# Reading an antibody interface with IscX, substitution by substitution

The starting design is an antibody Fv that sits against helices and neighbouring loops of the Fe-S assembly protein IscX. All structures here are modelled, and every effect on binding is a prediction rather than a measurement.

Target sequence: MSLFWDDTYEIAAALIQSHPEQDPLEVPFTTLHKWITELAEFDDDPNSASEAKLEAIQMAWYEEATG

Starting design: VH: EVQLVESGGGLVQPGGSLRLSCAASGFTISSAEMNWVRQAPGKGLEWVGEIHLKSVGGTTHYAESVKGRFTISRDDSKNSLYLQMNSLKTEDTAVYYCARAKFGYYGDGSLHYLMDPWGQGTTVTVSS VL: DIVMTQTPLSLSVTPGQPASISCKSSQSLLFIDDFSLLNWVLQKPGQSPQRLIYEASKRDSGVPDRFSGSGSGTDFTLKISRVEAEDVGVYYCMQGLGWPTFGQGTKLEIK

Folding the sequences together gives this model.
Amino acid sequence: MSLFWDDTYEIAAALIQSHPEQDPLEVPFTTLHKWITELAEFDDDPNSASEAKLEAIQMAWYEEATG
Amino acid sequence: EVQLVESGGGLVQPGGSLRLSCAASGFTISSAEMNWVRQAPGKGLEWVGEIHLKSVGGTTHYAESVKGRFTISRDDSKNSLYLQMNSLKTEDTAVYYCARAKFGYYGDGSLHYLMDPWGQGTTVTVSS
Amino acid sequence: DIVMTQTPLSLSVTPGQPASISCKSSQSLLFIDDFSLLNWVLQKPGQSPQRLIYEASKRDSGVPDRFSGSGSGTDFTLKISRVEAEDVGVYYCMQGLGWPTFGQGTKLEIK
Repeated sequence: MSLFWDDTYEIAAALIQSHPEQDPLEVPFTTLHKWITELAEFDDDPNSASEAKLEAIQMAWYEEATG
Repeated sequence: EVQLVESGGGLVQPGGSLRLSCAASGFTISSAEMNWVRQAPGKGLEWVGEIHLKSVGGTTHYAESVKGRFTISRDDSKNSLYLQMNSLKTEDTAVYYCARAKFGYYGDGSLHYLMDPWGQGTTVTVSS
Repeated sequence: DIVMTQTPLSLSVTPGQPASISCKSSQSLLFIDDFSLLNWVLQKPGQSPQRLIYEASKRDSGVPDRFSGSGSGTDFTLKISRVEAEDVGVYYCMQGLGWPTFGQGTKLEIK
């Protein structure tokens, strides 16, 4: 299943699986971008990210990891 | 005409406290990660810590050498960044710079991490 | 933390001659499209730091073309093809992939 930048919760779920012990709020956006684009299912343009999209993904990850 | 101006440096005894300020102009800090970097006399640059945007929780991170003693805060309404320094040691003697960090698009079509602008620095001397 | 190591720590150069500074990171700085998140920063005497090079090899606006950066992954080089008096200062490499860390600095002086 392909993942695109707007697939906020699906990317968050993948990050939980690939980084299960990571505090999502302790990840610099540069590292977060790298980890998202390295997901096997990621199939979007790496250069079409924005701080707003990264923020949304990080918050979804935080909410799911702590919920 | 993007600028950062630090203030609040001075002479303080070991164990004392000091609060540094950084005023931004020419951009709004509400959309930026803000950092403190220091430079001990005759030494290199050392990252001190950062504060994220309030929209991502305003979380802070610190170098191990200052963790537990220093606190970064921001007041986006005043376009200002602060560094509260407690339990100061002689090793904290340095020029302190504030700096904006930016992760985003650059004009060549690439995403990159940049640290600019830097302020002029404010000097903290911890000496008995 | 990503450790940045610079060599040499000091250079003394005759005007008009080349200079070369090495920077090595403890882990790969590769980012998307094979770019490396490596910056070079210059601190001239009595001044605050200022950016020279980003993405290992790209010059910031207004930086003379005698400055060039190269390298990828863990090994990086800053070269000045023909040193001028205004190039005096301390050069730092800095990585932006993790929490920011700096090399020790290389002081460039004129003989």

Numbering runs sequentially along each chain. Antibody residues are marked VH or VL, and unmarked residues belong to IscX.

Much of the interface gathers around the target's Thr30, which meets VH Phe103, VH Tyr113, VL Leu37, VL Gly96 and VL Leu97. Nearby, VL Trp99 lies against the loop from Glu26 to Pro28, while VH Val56 reaches Glu55 on another helix. This design is the current lead until a candidate beats it.

## 1. VH Thr59→Val + VH Tyr113→His

VH Thr59, in CDR-H2, has no lasting target contact, while VH Tyr113, in CDR-H3, rests on Thr30. When both substitutions enter the current lead, predicted binding declines. No reliable pose emerges. A smaller ring may cover Thr30 less well, but the two changes cannot be separated.

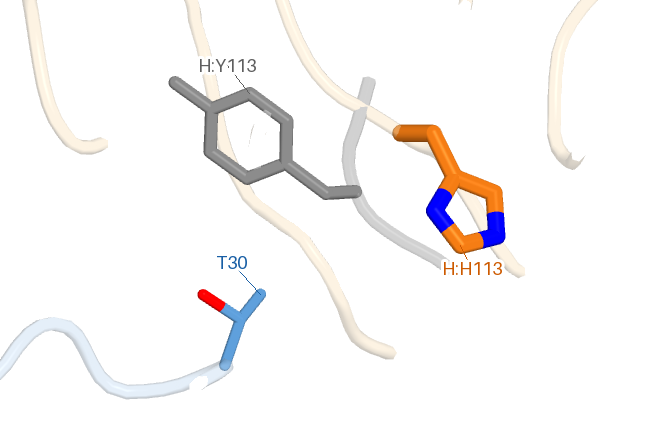
VH Tyr113→His beside Thr30, with the variant laid onto the earlier pose, the old side chain gray, the new one orange and the target residue blue. Dashes in these pictures mark polar contacts in a single prediction; some don't hold up in repeat predictions, and the text doesn't count them.

## 2. VL Gly96→Pro + VL Gly98→Leu

In CDR-L3, the backbone of VL Gly96 hydrogen-bonds to Thr30, and VL Gly98 grazes Pro28 and Thr31. By the model's reckoning, this candidate is a weaker binder than the current lead. Its placement is uncertain, though replacing both flexible glycines could distort the loop.

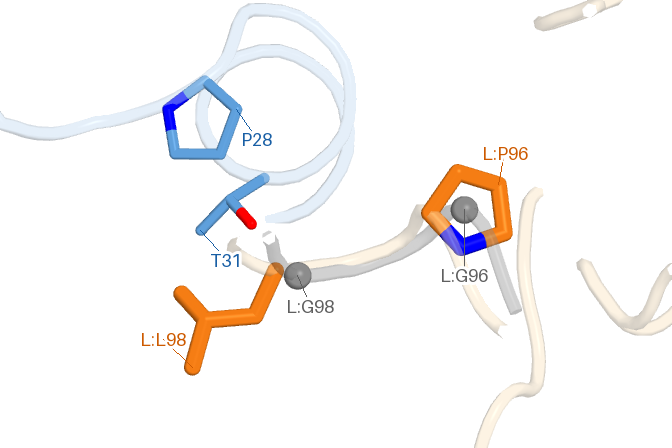
VL Gly96→Pro + VL Gly98→Leu, with Pro28 and Thr31.

## 3. VL Leu37→Pro + VL Leu97→Ala

VL Leu37, in CDR-L1, touches Thr30. VL Leu97 nestles against Thr30 and Lys34, and its backbone hydrogen-bonds to Thr30 and Thr31. The candidate shows poorer predicted binding. With no dependable pose, lost nonpolar packing and strain from proline both remain plausible causes.

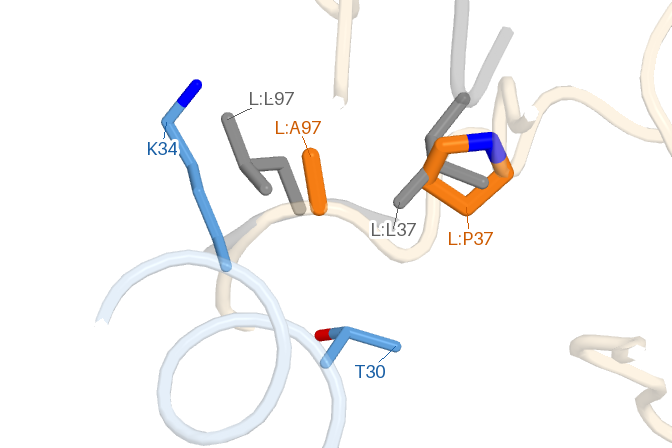
VL Leu37→Pro + VL Leu97→Ala, with Thr30 and Lys34.

## 4. VH Glu33→Tyr

VH Glu33, in CDR-H1, only brushes Phe29. When tyrosine takes its place, computed binding holds about steady, and the current lead stays. The ring merely skims Phe29 and Glu51, probably burying too little surface to matter. A new contact between VH Leu111 and Thr30 brings no evident benefit.

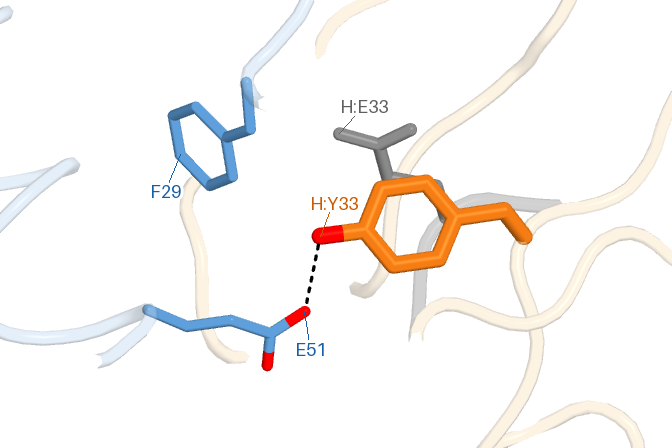
VH Glu33→Tyr, with Phe29 and Glu51.

## 5. VH Glu33→Phe + VL Ile32→Thr

VH Glu33 lies at the fringe of Phe29, and VL Ile32, in CDR-L1, leans on Pro46. The model rates this candidate about as good a binder as the current lead, and neither change is kept. The pose is too uncertain to explain the tie.

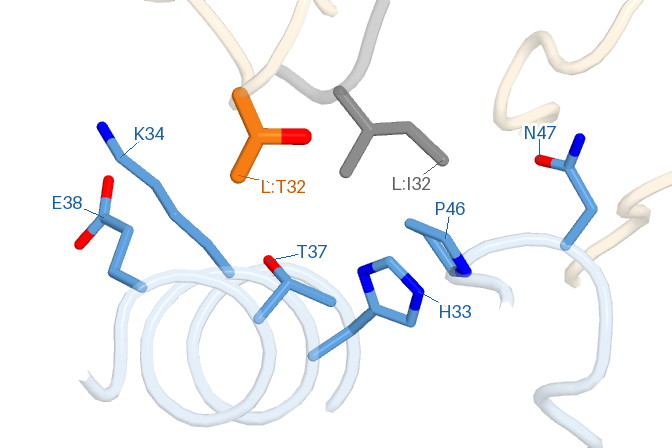
VL Ile32→Thr, with target residues including His33, Lys34, Pro46 and Asn47.

## 6. VL Leu97→Lys

The CDR-L3 leucine lying against Thr30 and Lys34 now changes alone. The candidate shows poorer modelled binding. There is no trustworthy pose, but a positive charge near Lys34 is probably a poor substitute for nonpolar packing.

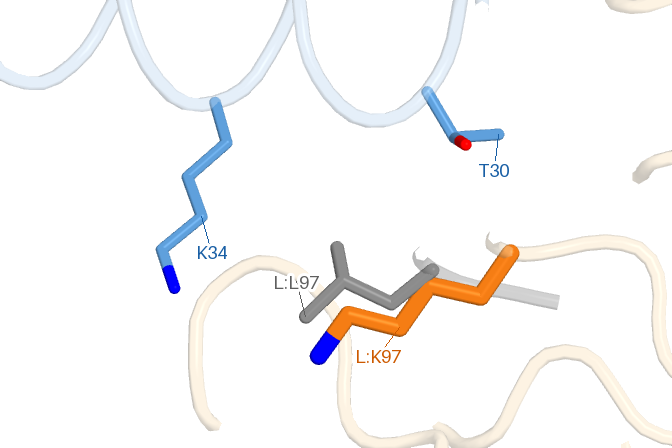
VL Leu97→Lys, with Thr30 and Lys34.

## 7. VH Gly107→Pro

VH Gly107, in CDR-H3, makes no consistent contact with IscX. With proline introduced, predicted binding stays about level, and the current lead stands. Proline does not engage the target either, which likely explains the indifference.

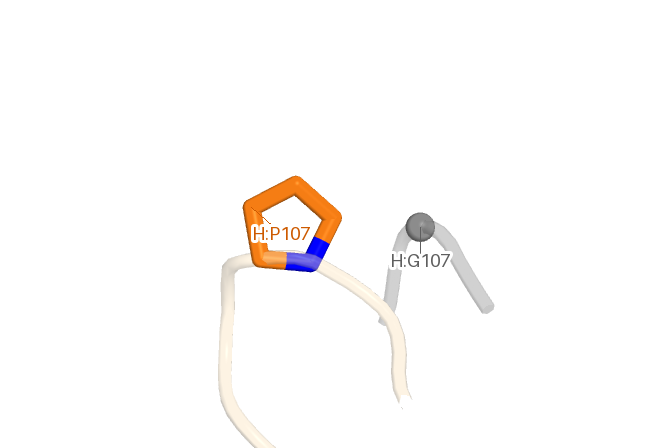
VH Gly107→Pro, with the old binder laid onto the new pose and no target residue close enough to draw.

## 8. VH His52→Arg

VH His52, in CDR-H2, has no steady hold on the target. By the model's reckoning, the arginine candidate is a far stronger binder, and it becomes the current lead.

VH Arg52 lies against Phe29 and hydrogen-bonds to Gln58, while VH Tyr105 gains contact with Leu54. Arginine seems to suit this spot because it is long enough to run along an aromatic ring and still offer hydrogen-bond donors at its tip.

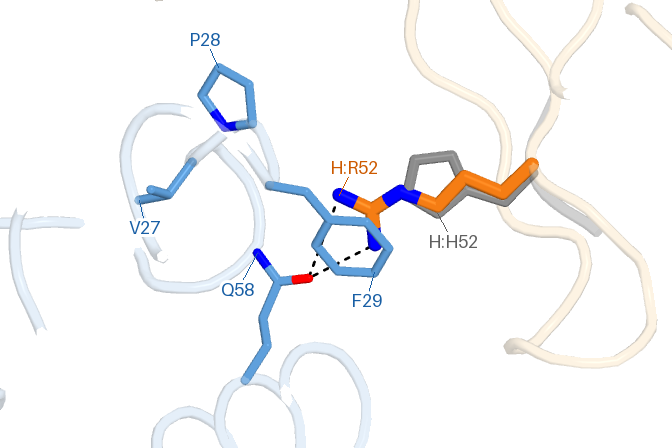
VH His52→Arg, with Val27, Pro28, Phe29 and Gln58 and the old binder laid onto the new pose.

## 9. VH Val56→Phe

In the current lead, VH Val56 of CDR-H2 sits against Glu51 and Glu55. The phenylalanine candidate shows poorer predicted binding. The ring adds contact with Ala52, but VH Tyr105 comes away from His33, Ala49 and Leu54. The extra bulk may shift how the antibody seats on this helix.

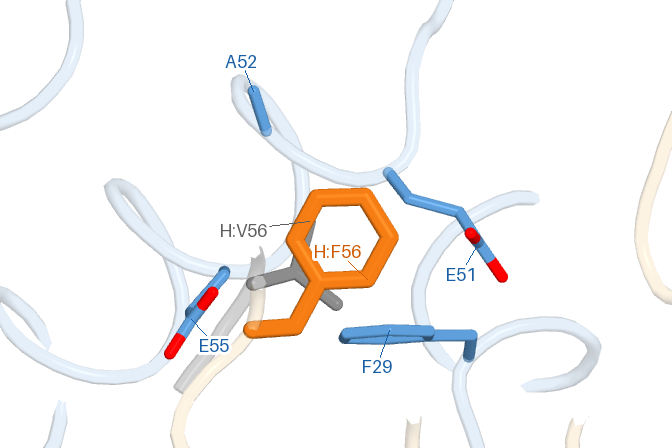
VH Val56→Phe, with Phe29, Glu51, Ala52 and Glu55.

## 10. VH Gly57→Arg + VH Tyr105→Ser

VH Gly57, in CDR-H2, has no stable contact, whereas VH Tyr105, in CDR-H3, spreads across His33, Ala49, Ser50, Glu51 and Leu54. When the pair is introduced, predicted binding improves greatly, and both substitutions carry forward.

VH Arg57 forms a salt bridge with Glu55 and presses against it and Met59. VH Ser105 lets go of the target, while VH Phe103 gains contact with Leu54. The charge pairing is an appealing explanation, but neither substitution is tested alone.

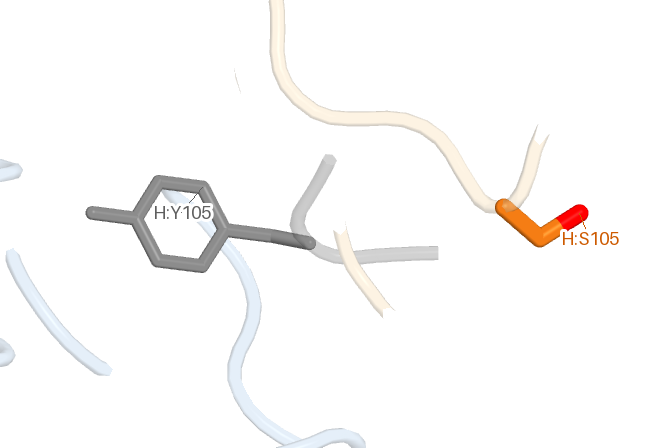
VH Tyr105→Ser, with the old binder laid onto the new pose and no target residue near enough to draw.

## 11. VL Lys58→Asn

VL Lys58, in CDR-L2, does not engage IscX. The model judges this candidate about as good a binder as the current lead, which stays. Asparagine finds no partner either, suggesting that the position lies outside the interface.

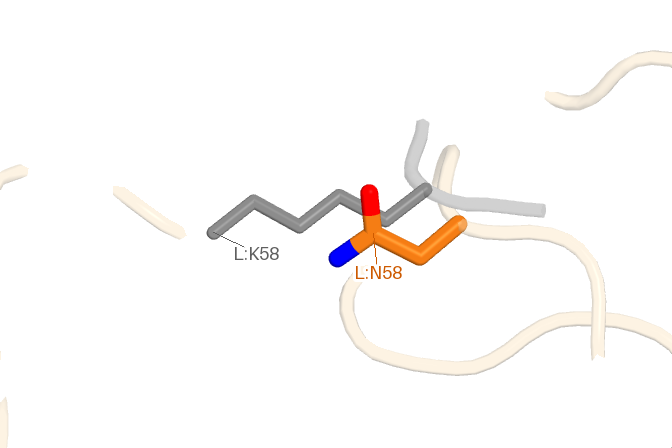
VL Lys58→Asn, with no target residue within drawing range.

## 12. VL Trp99→Met

VL Trp99, in CDR-L3, covers Glu26, Val27 and Pro28. The methionine candidate shows far poorer predicted binding.

Methionine keeps no steady contact, and CDR-H2 rearranges too. Although that loop picks up other contacts, VH Arg52, VH Val56 and VH Arg57 lose their packing against Phe29, Glu51 and Glu55, respectively. The broad indole ring may therefore help position the whole Fv.

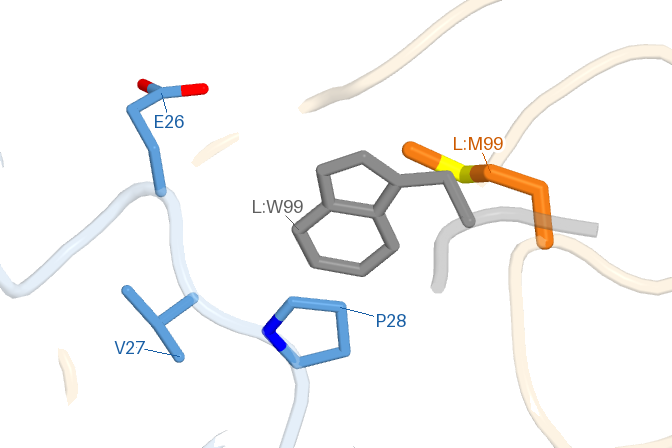
VL Trp99→Met, with Glu26, Val27 and Pro28.

## 13. VH Leu111→Ile

VH Leu111, in CDR-H3, touches His33 and Ala49, and its backbone hydrogen-bonds to Asn47. When isoleucine is introduced, computed binding declines. It keeps the bond and the Ala49 contact but leans on Asn47 instead of His33, and VH Phe103 loses Glu51. Branching closer to the backbone probably fits this surface less well.

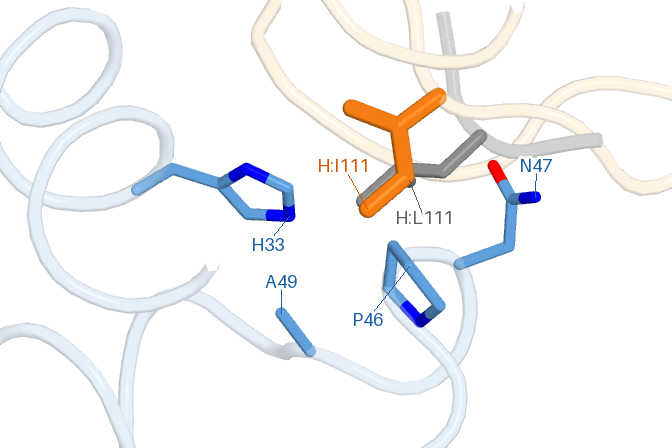
VH Leu111→Ile, with His33, Pro46, Asn47 and Ala49.

## 14. VH Arg52→Met + VH Leu111→Val

VH Arg52 rests on Phe29 and hydrogen-bonds to Gln58 and the Val27 backbone. VH Leu111 meets His33, Asn47 and Ala49. By the model's reckoning, this candidate is a much weaker binder than the current lead.

Methionine still touches Phe29 but loses the hydrogen bonds, and valine holds only Asn47. VH Ser55 gains a hydrogen bond to Glu55, while the VH Arg57 salt bridge disappears. Lost polar pairing and reduced packing may both contribute.

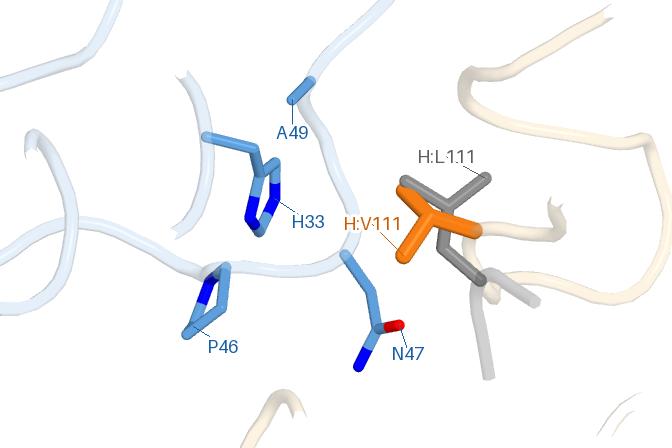
VH Leu111→Val, with His33, Pro46, Asn47 and Ala49.

## 15. VL Leu37→Asn + VL Trp99→Phe

VL Leu37 contacts Thr30, and VL Trp99 spans Glu26 to Pro28. The candidate shows much poorer modelled binding. No reliable pose is available. Both changes remove nonpolar surface, so either could be responsible.

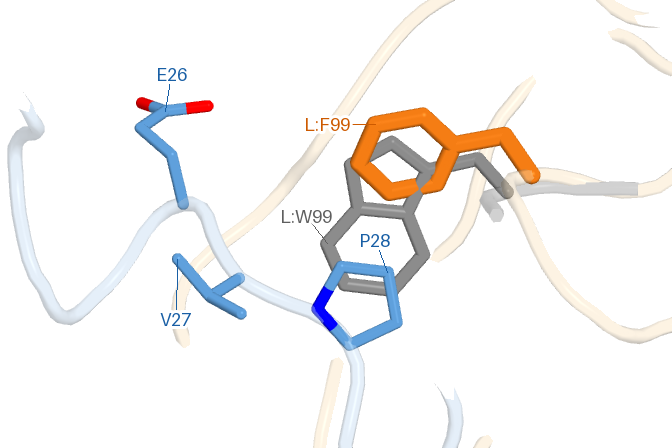
VL Trp99→Phe, with Glu26, Val27 and Pro28.

## 16. VL Gly96→Leu

VL Gly96 holds Thr30 through a backbone hydrogen bond. When leucine is introduced, predicted binding improves, and this candidate becomes the current lead. The bond persists and nothing new appears, so the contacts do not explain the gain. Leucine might steady CDR-L3 by restricting its backbone.

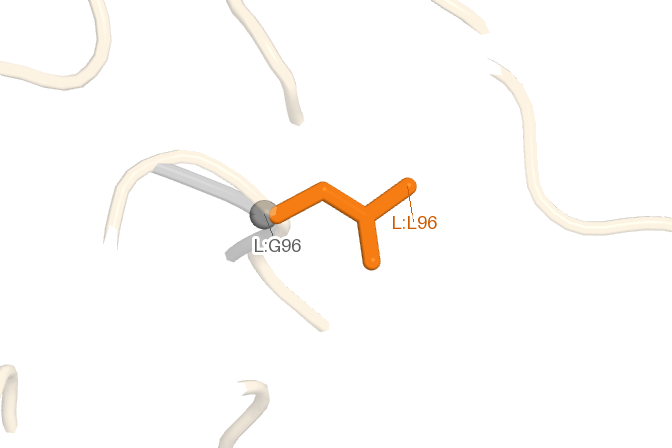
VL Gly96→Leu, with no target residue close enough to draw.

## 17. VH Arg52→Ser + VL Leu96→Trp

VH Arg52 engages Val27, Phe29 and Gln58, while the VL Leu96 backbone bonds to Thr30. The model makes this candidate a far weaker binder than the current lead.

Tryptophan preserves the backbone bond, but serine has no lasting contact. VH Val56 and VH Arg57 also lose packing, which new contacts elsewhere apparently cannot offset. Losing arginine's reach is a likely cause, though tryptophan's bulk cannot be ruled out.

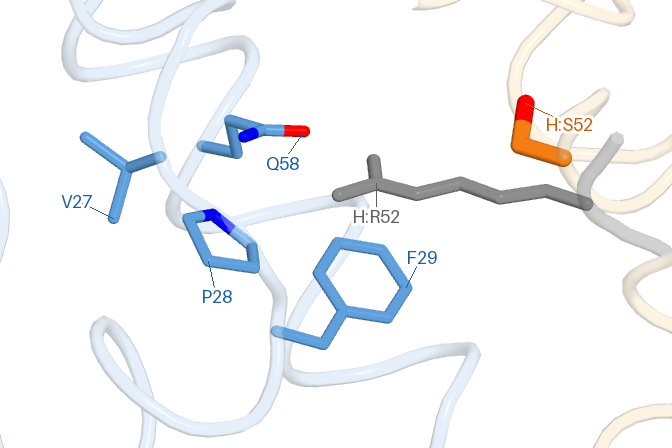
VH Arg52→Ser, with Val27, Pro28, Phe29 and Gln58.

## 18. VH Val56→Ile

VH Val56 now sits among Phe29, Glu51 and Glu55. The isoleucine candidate shows essentially unchanged predicted binding and is not kept. It retains those contacts and adds Ala52. Phenylalanine also reaches Ala52, so that contact seems to offer little.

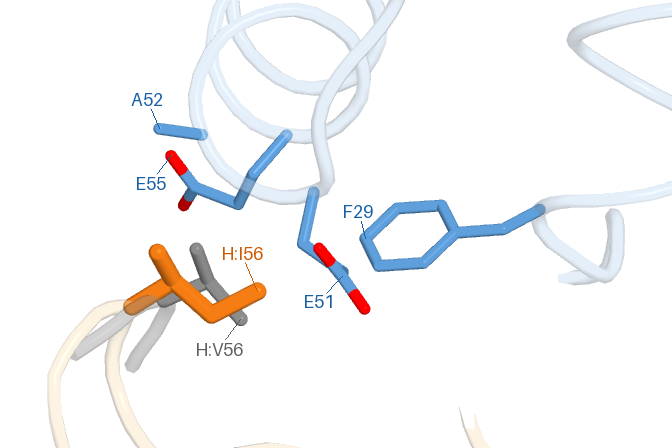
VH Val56→Ile, with Phe29, Glu51, Ala52 and Glu55.

## What IscX wants from a binder

The best design is candidate 16, which carries VH His52→Arg + VH Gly57→Arg + VH Tyr105→Ser + VL Gly96→Leu. It is predicted to bind far better than the start, with a confidently modelled interface.

Final design: VH: EVQLVESGGGLVQPGGSLRLSCAASGFTISSAEMNWVRQAPGKGLEWVGEIRLKSVRGTTHYAESVKGRFTISRDDSKNSLYLQMNSLKTEDTAVYYCARAKFGSYGDGSLHYLMDPWGQGTTVTVSS VL: DIVMTQTPLSLSVTPGQPASISCKSSQSLLFIDDFSLLNWVLQKPGQSPQRLIYEASKRDSGVPDRFSGSGSGTDFTLKISRVEAEDVGVYYCMQLLGWPTFGQGTKLEIK

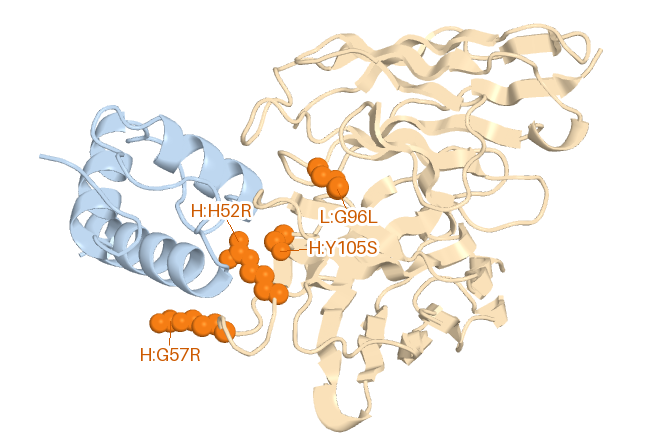
The whole final complex, with IscX pale blue, the antibody pale orange and side chains that differ from the start as orange spheres.

The predictions favor long hydrogen-bond donors in CDR-H2. VH Arg52, which bridges Val27, Phe29 and Gln58, has the clearest support. VH Arg57 complements the acidic Glu55, although its benefit is seen only together with VH Ser105. Between the arginines, VH position 56 suits a modest aliphatic side chain, either valine or isoleucine.

Elsewhere, the models favor well-fitted nonpolar groups: VL Trp99 over Glu26 to Pro28, VL Leu97 against Thr30 and Lys34, and VH Leu111 beside Asn47. Backbone hydrogen bonds tie CDR-L3 to Thr30 and Thr31, with leucine preferred over glycine at VL position 96.

They argue against methionine in place of VL Trp99, lysine at VL position 97, phenylalanine at VH position 56 and beta-branched side chains at VH position 111. Candidates that remove VH Arg52 or put proline at the VL contacts with Thr30 also fare worse, though always alongside a second change. Substitutions that leave a residue clear of the target make little predicted difference.